Client: What chemical problem does this site on the AraC/XylS-type helix-turn-helix domain of RafR, from Pediococcus pentosaceus, pose for a binder?

Consultant: It mixes positively charged lysines and arginines with tyrosines, nonpolar side chains and exposed backbone. A binder has to cover that surface while compensating polar groups for the water they lose.

Client: The target sequence is: NLAVSYLQENYSTGCTIMDLCHYLNLSRSYLYTLFKTHANTSPQKLLTKLRLEDAKQRLSTSNNSVQSIANMVGYKDSFTFSKAFKRYSGASPSYYRKS

The starting design, a 94-residue minibinder, is: SEEDAKEFIEDLAVEVEQLEGDLSNKGYAADVLDDVADSLLKLDGKNPDIRRAASIARKAARLLRRAKRRGRPPSRKARALVKKAGKTARRIAA

In silico complex, binder last:
């Protein structure tokens, strides 16, 4: 529960799974087991979902640039963001905004 | 199970992809890359393709730690190996 709250509160800051592990004083392997057991997901999948669902909303409701939205949701590099977004949503950020 | 192991490797590969955009914390990045190598070898350490993928991840980790010790940004070679490690891990996990 603390792990989920941490990600919900910090996803936009560029936080990493290692930051979460350090915050909880847990190994990555054990953290993965906890997420799988209790929520049938992983910490990385949750972090990605939080960031990219926020990005979807911003693409639909604002005219902020793709680069700006990437930064707002926790990606420091817009190229990395665009690859992740396309993998997650099925379309590039620019195409998603048009549809 | 094998499916669980591949899912873990896929998660690591996603983290490597995100680190490609920001390698400022070279020690952390190196630790993730060693986890990639370890997880690949646990999946099938006898498979030559997997052993090669693990070797790529380990080399990337070594170069990142060298850059950290020298107080320098990662070399072009280090960055290329980080990218390759992520791509090969994801391919194996697919």
């Amino acid at each position: 529960n603390l792990a989920v709250s941490y990600l919900q509160e910090n996803y936009s800051t560029g936080c990493t799974i290692m930051d979460l592990c350090h915050y909880l004083n847990l190994s990555r392997s054990y953290l993965y087991t906890l997420f799988k057991t209790h929520a049938n997901t992983s910490p990385q999948k949750l972090l990605t979902k939080l960031r990219l669902e926020d990005a979807k909303q911003r693409l639909s409701t604002s005219n902020n640039s793709v680069q700006s939205i990437a930064n707002m949701v926790g990606y420091k590099d817009s190229f990395t963001f665009s690859k992740a977004f396309k993998r997650y949503s099925g379309a590039s950020p620019s195409y998603y905004r048009k549809s | 199970s094998e499916e669980d192991a591949k899912e873990f490797i896929e998660d690591l590969a996603v983290e490597v992809e995100q680190l490609e955009g920001d390698l400022s914390n070279k020690g952390y990045a190196a630790d993730v890359l060693d986890d990639v190598a370890d997880s690949l070898l646990k999946l099938d350490g006898k498979n030559p393709d997997i052993r090669r993928a693990a070797s790529i991840a380990r080399k990337a980790a070594r170069l990142l730690r060298r850059a950290k010790r020298r107080g320098r940004p990662p070399s072009r070679k280090a960055r290329a190996l980080v990218k390759k490690a992520g791509k090969t891990a994801r391919r194996i996990a697919a």

How do they meet?

Consultant: Every structure and outcome here is a computed prediction, with nothing measured in a laboratory. The binder's first helix lies across the site, pairing D4, E7, E15, E17 and D22 with positive target residues. Its F8 rests on target Y32, and its loop residue Y28 lies against target T16 and M18.

Client: Is the D11Q/V14Y/G21L mutant a weaker or stronger partner for the target than the starting design?

Consultant: Weaker, the prediction suggests. In the first helix, Q11 touches target Y32 and S42 but lacks aspartate's hydrogen bond to S42. Y14 reaches beyond target Q44 to K45 and T48, while L21 meets target K83 and A84. The binder shifts, perhaps to accommodate the added bulk, and its E7 loses a salt bridge to target K45.

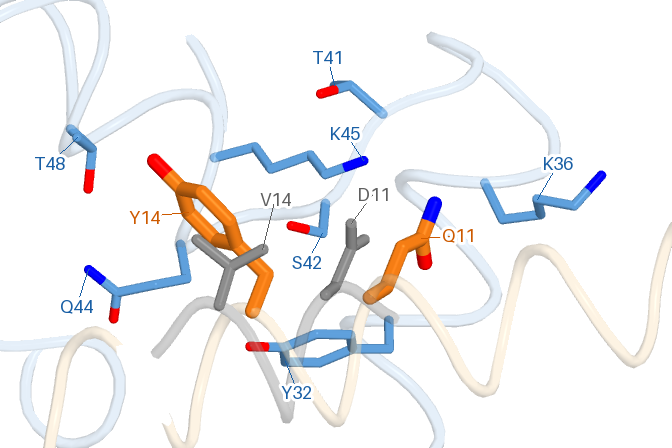
D11Q/V14Y near target Y32, S42, Q44 and T48, with the old binder overlaid on the new pose, old side chains gray, new ones orange and target residues blue. The close-ups each come from a single predicted structure, whose polar contacts are dashed; the text follows the consensus of the predictions, so the two can differ.

Client: Does E15Y/Q18S/Y28I bind less or more avidly than the best design so far?

Consultant: Far less avidly, by prediction. Originally, binder E15 pairs with target R28, Q18 rests on target Y75, and Y28 hydrogen bonds to the target's M18 backbone. The mutant cannot be placed reliably, so its contacts are unknown, and no single mutation can be blamed.

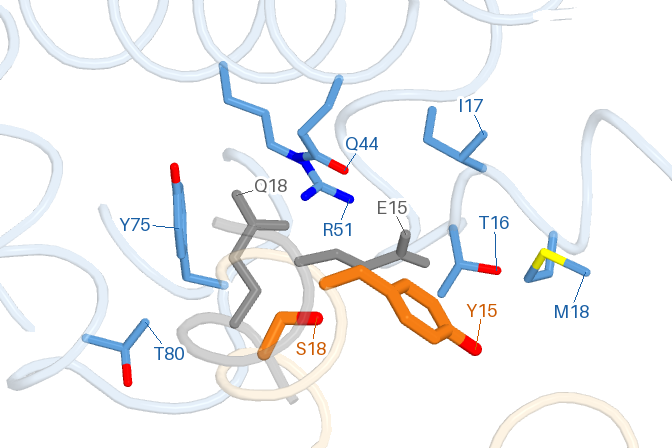
E15Y/Q18S beside target I17, M18 and Y75.

Client: How does D35E change affinity for the target?

Consultant: It probably leaves predicted affinity unchanged. Aspartate in the second helix only grazes target R28, whereas the longer glutamate forms a salt bridge with it. Meanwhile, binder E7 loses its bridge to target K45, which may cancel the gain.

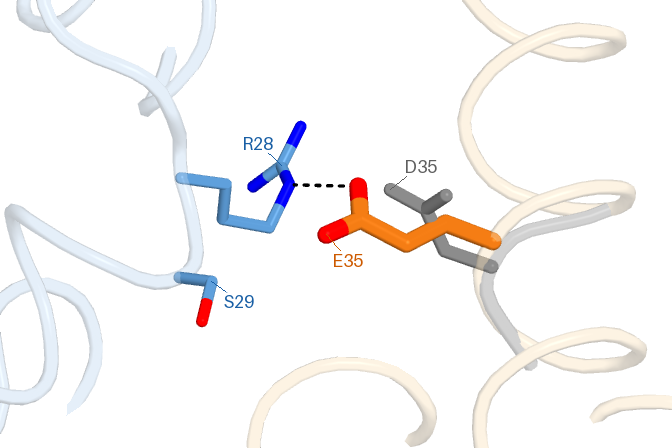
D35E beside target R28 and S29.

Client: Assume D34E/N47S is introduced. Is binding predicted to drop?

Consultant: No, it is predicted to stay about level. Neither position, in the second helix and a loop respectively, keeps steady contact with the target before or after.

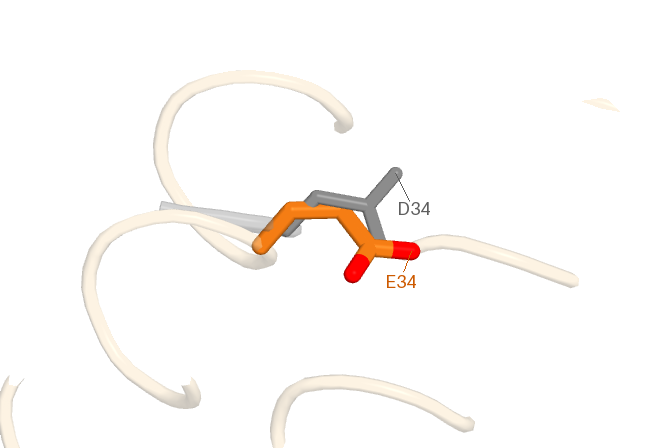
D34E, with no target residue close enough to draw.

Client: Is D4F/E15W a weaker or stronger partner?

Consultant: Much weaker, as modelled. The mutations remove the first-helix carboxylates that pair with target K36 and R28, and no dependable pose emerges. Aromatic rings cannot form those salt bridges, a plausible cause, although the two effects are not separated.

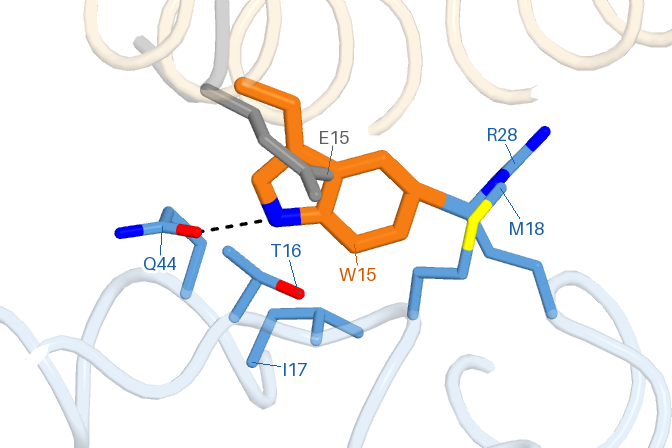
E15W near target I17, M18 and R28.

Client: Would D11Y/V14T/E17H bind less or more avidly?

Consultant: Far less avidly is the prediction. In the starting helix, D11 hydrogen bonds to target S42, V14 touches target Q44, and E17 pairs with target K83 and R87. Losing negative charge may matter, but the mutant's placement is too uncertain to interpret.

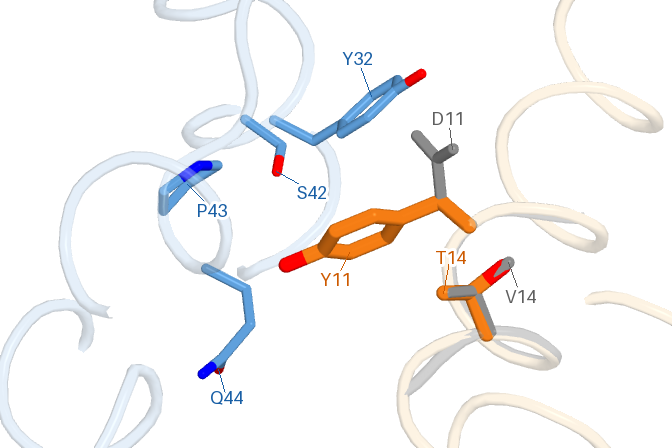
D11Y/V14T near target Y32, S42 and Q44, with the old binder overlaid on the new pose.

Client: What does R90Q do to affinity?

Consultant: It probably lowers it, going by the model. R90, in the binder's fourth helix, sits against target R87, so removing a like charge might look helpful. Yet the binder shifts: Q90 hydrogen bonds with target T80 and K83, and binder E7 loses its bridges to target K36 and K45. That rearrangement may cost more than any repulsion relieved.

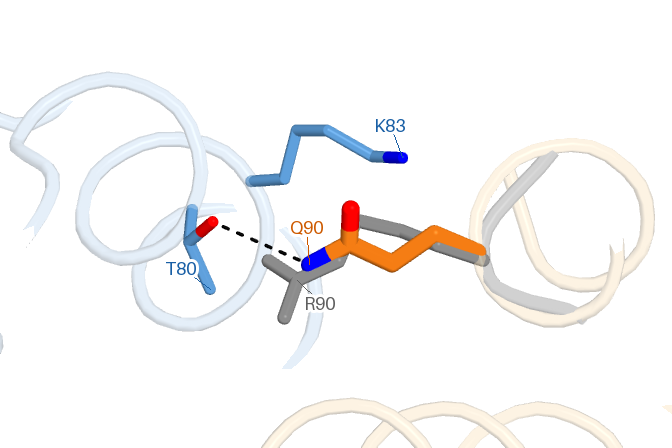
R90Q near target T80 and K83, with the old binder overlaid on the new pose.

Client: Suppose E17W is introduced. Is binding predicted to drop?

Consultant: Yes, a drop is predicted. This first-helix position gives up salt bridges to target K83 and R87, and tryptophan settles against target K76 and D77. The pose moves and binder E7 again loses its lysine partners, suggesting that E17 helps hold the helix in register. The starting design remains the best so far.

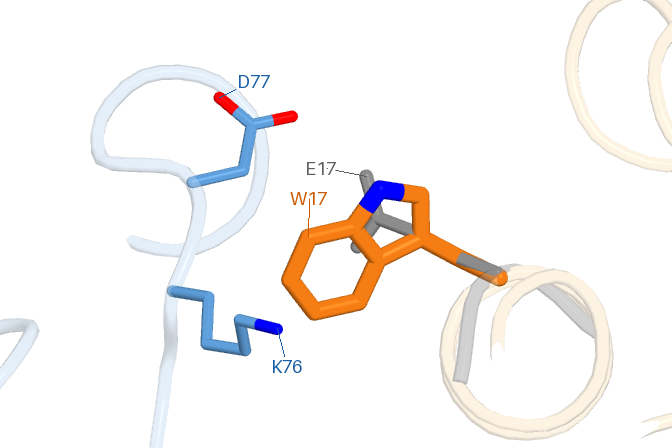
E17W near target K76 and D77, with the old binder overlaid on the new pose.

Client: Is the Y28S mutant a weaker or stronger partner?

Consultant: Much stronger in the prediction, and it becomes the best design so far. The loop tyrosine lies on target T16 and M18 and bonds to the M18 backbone, while serine only brushes this region. Binder E15 now touches T16 and bonds to that backbone itself, and binder D11 gains a bridge to target K45. The ring apparently occupies space that the glutamate can use better.

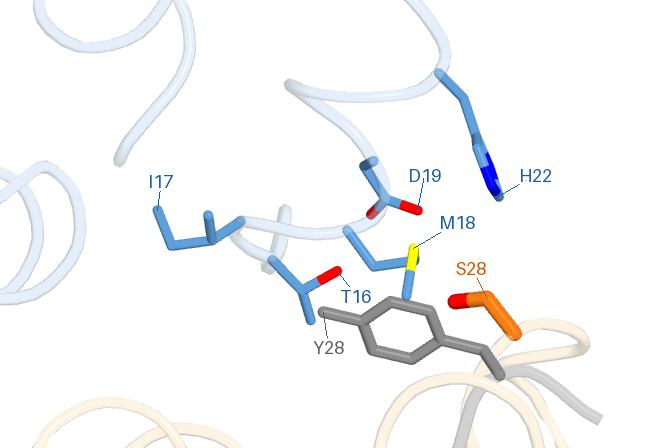
Y28S beside target T16, M18, D19 and H22.

Client: With Y28S carried forward, does L12Q bind less or more avidly?

Consultant: Less avidly, as computed. Both side chains reach from the first helix to target R28, but leucine may better suit the nonpolar stretch of that arginine. Binder D11 also loses its bridge to target K45, and binder Q18 its bond to the target's G14 backbone.

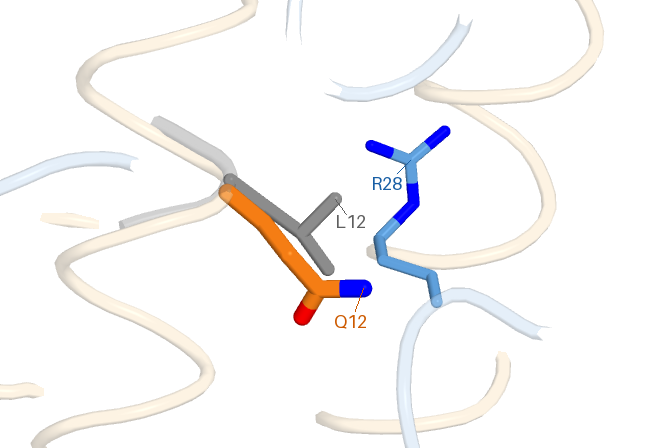
L12Q beside target R28.

Client: How does F8Y/L12M change affinity?

Consultant: Predicted affinity probably stays about the same, and neither mutation is kept. In the first helix, Y8 retains phenylalanine's contacts with target R28 and Y32 and adds a hydrogen bond to the target's S29 backbone. M12, like leucine, lies against R28. Losses elsewhere, including binder V32's contact with target M18, may offset the new bond.

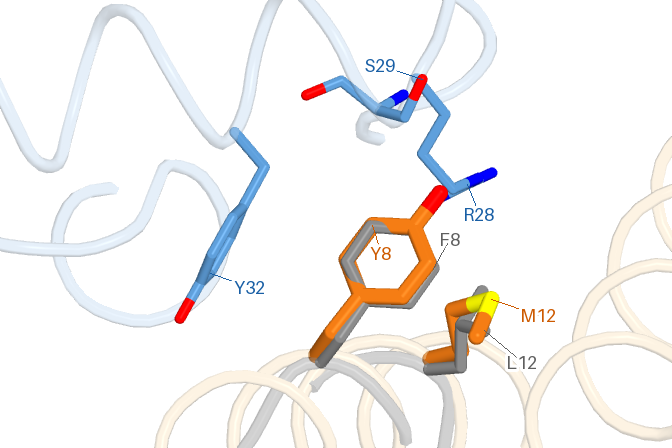
F8Y/L12M beside target R28, S29 and Y32.

Client: Assume E15M is introduced. Is binding expected to fall?

Consultant: Yes, it is predicted to fall sharply. This first-helix glutamate pairs with target R28 and hydrogen bonds to the backbone of target I17 and M18. Methionine merely rests against R28. A carboxylate can accept bonds from backbone NH groups while balancing a positive charge, and this single mutation suggests that combination is central here.

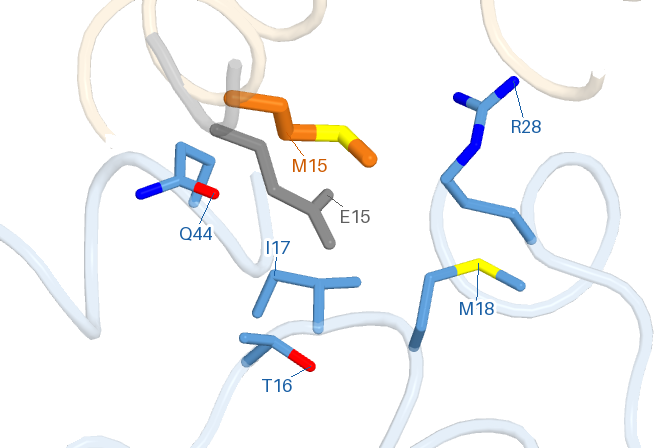
E15M near target T16, I17, M18 and R28.

Client: Does Q18L make a weaker or stronger partner?

Consultant: A weaker one, it appears from the model. Glutamine, late in the first helix, hydrogen bonds to target R51 and the backbone of target G14 and C15. Leucine trades these for contact with target Y75, and binder V32 loses touch with target M18. For this side chain in this design, the trade seems unfavorable.

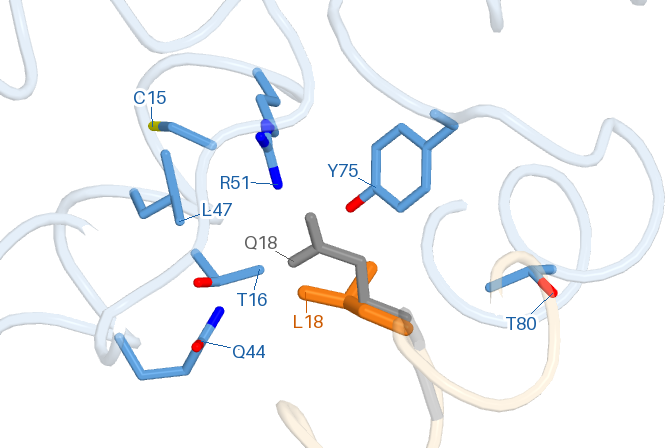
Q18L near target C15, R51 and Y75.

Client: Does E7F/D11N/L12D bind less or more avidly?

Consultant: Far less avidly, according to the prediction. Along the first helix, F7 touches target K36 but cannot reproduce glutamate's bridges to K36 and K45. N11 keeps the hydrogen bond to target S42 without the bridge to K45. D12 gains a bridge to target R28, yet binder E15 loses its bond to the target's M18 backbone. Any of these changes could contribute.

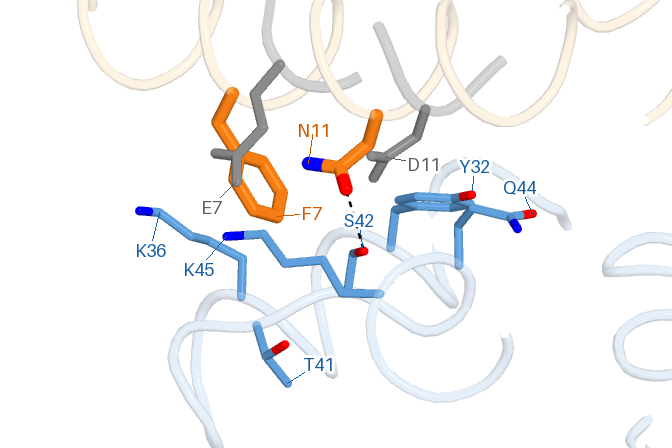
E7F/D11N near target Y32, K36, S42 and K45.

Client: How does Q18K/S55G affect affinity?

Consultant: It probably raises predicted affinity slightly, and both mutations are carried forward. K18 exchanges glutamine's hydrogen bonds for one to the target's G74 backbone, and lies along target Y75 and R51 despite the arginine's like charge. Position 55, in the third helix, has no lasting target contact either way. Binder D31 and D35 also meet target M18, but neither mutation can be credited alone.

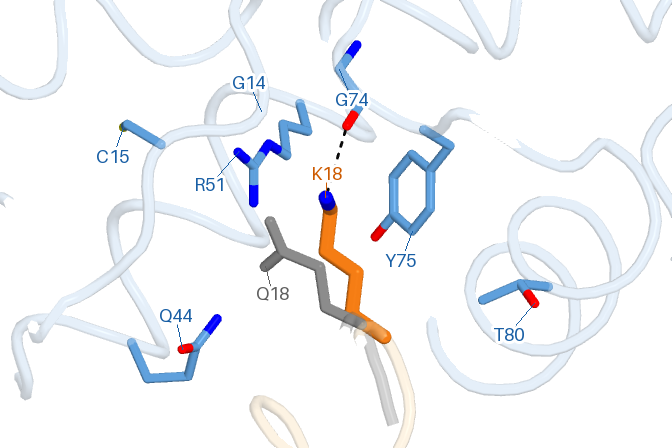
Q18K near target R51, G74 and Y75.

Client: Suppose K18Q/V32L/A85L is introduced. Is binding predicted to drop?

Consultant: No, it is predicted to rise, making this the best design so far. The restored Q18 hydrogen bonds to target R51, removing the like-charge pairing, and still touches target Y75. L32, in the second helix, meets target M18 as valine does, perhaps more snugly. Position 85, in the fourth helix, makes no steady target contact. Binder E15 regains a bond to the target's I17 backbone, though which mutation helps is unresolved.

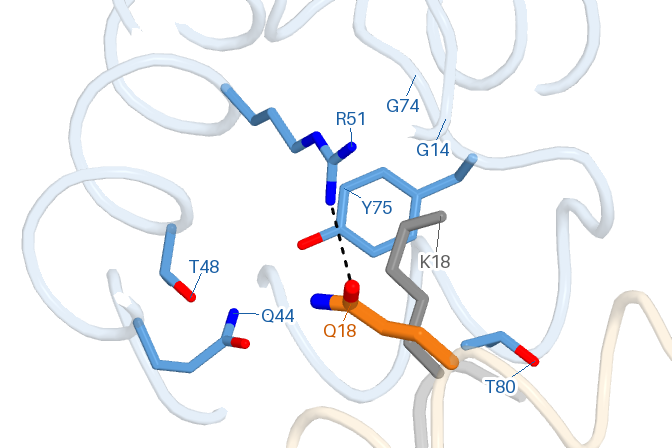
K18Q near target Q44, R51 and Y75.

Client: Is E7Q/S28F/L32V a weaker or stronger partner than that design?

Consultant: Weaker, the model suggests. Q7 still touches target K45 but loses the bridges to K36 and K45 and the hydrogen bond to target Y32. V32 stays against target M18. F28 spreads over target T16, M18, D19 and H22, while binder E15 loses its bond to the target's I17 backbone. This fits a loop ring crowding the glutamate, although the lost charge could matter as much.

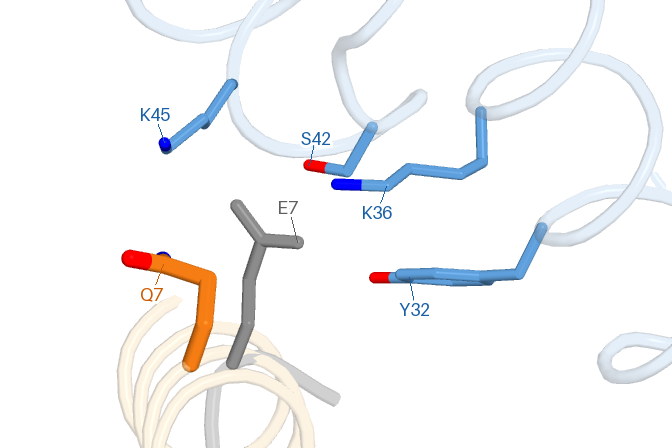
E7Q near target Y32, K36 and K45.

Client: Does Q18I bind less or more avidly than the best design so far?

Consultant: Slightly more avidly, by prediction, so it is kept. Isoleucine drops the hydrogen bond to target R51 and maintains contact with target Y75. Leucine also touches Y75 yet fares worse in an earlier design, so the contacts do not explain the gain. Side-chain shape or the intervening mutations may matter.

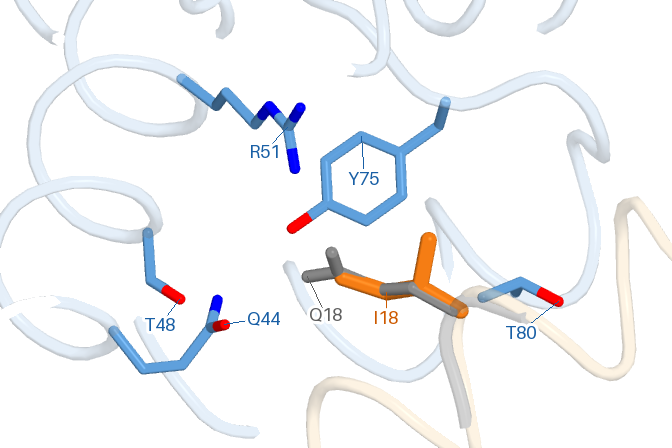
Q18I near target Q44, R51 and Y75.

Client: Which design is best overall?

Consultant: The one carrying Q18I/Y28S/V32L/S55G/A85L. It is predicted to bind far better than the start, with a confidently modelled interface.

Its sequence is: SEEDAKEFIEDLAVEVEILEGDLSNKGSAADLLDDVADSLLKLDGKNPDIRRAAGIARKAARLLRRAKRRGRPPSRKARALVKKLGKTARRIAA

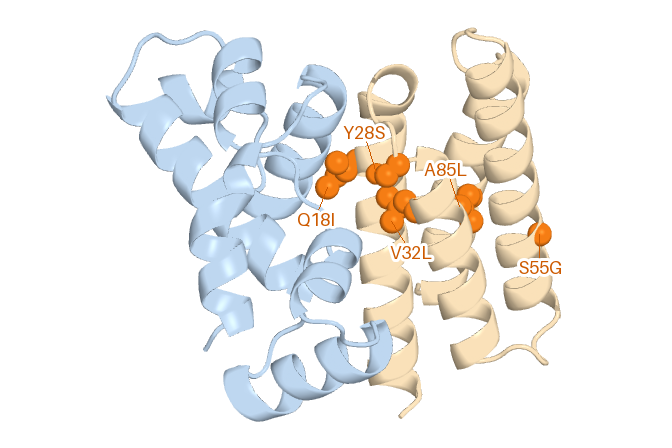
The whole final complex, with the target pale blue, the binder pale orange and side chains that differ from the start as orange spheres.

Client: What does this target want from a binder?

Consultant: The predictions favor an acidic first helix matched to the target's positive charges. The clearest case is glutamate at binder position 15, beside target R28 and I17. They also favor E7 facing target K36 and K45, E17 facing target R87, and D11 bonding to target S42, although E7 and D11 are changed only in combinations.

Between those charges, they favor an aromatic ring at binder position 8 against target Y32, a nonpolar chain at 12 along target R28, and an aliphatic one at 32 against target M18. Binder position 18, facing target Y75, accepts varied chemistry, with isoleucine narrowly ahead of glutamine in the final setting. At binder position 28 they favor a small serine, apparently leaving room for E15.

They argue against a bulky ring in that loop position, against replacing the interface glutamates with hydrophobic side chains, and against assuming that an extra salt bridge or a removed like charge must help. Each local gain needs weighing against what the rest of the interface loses.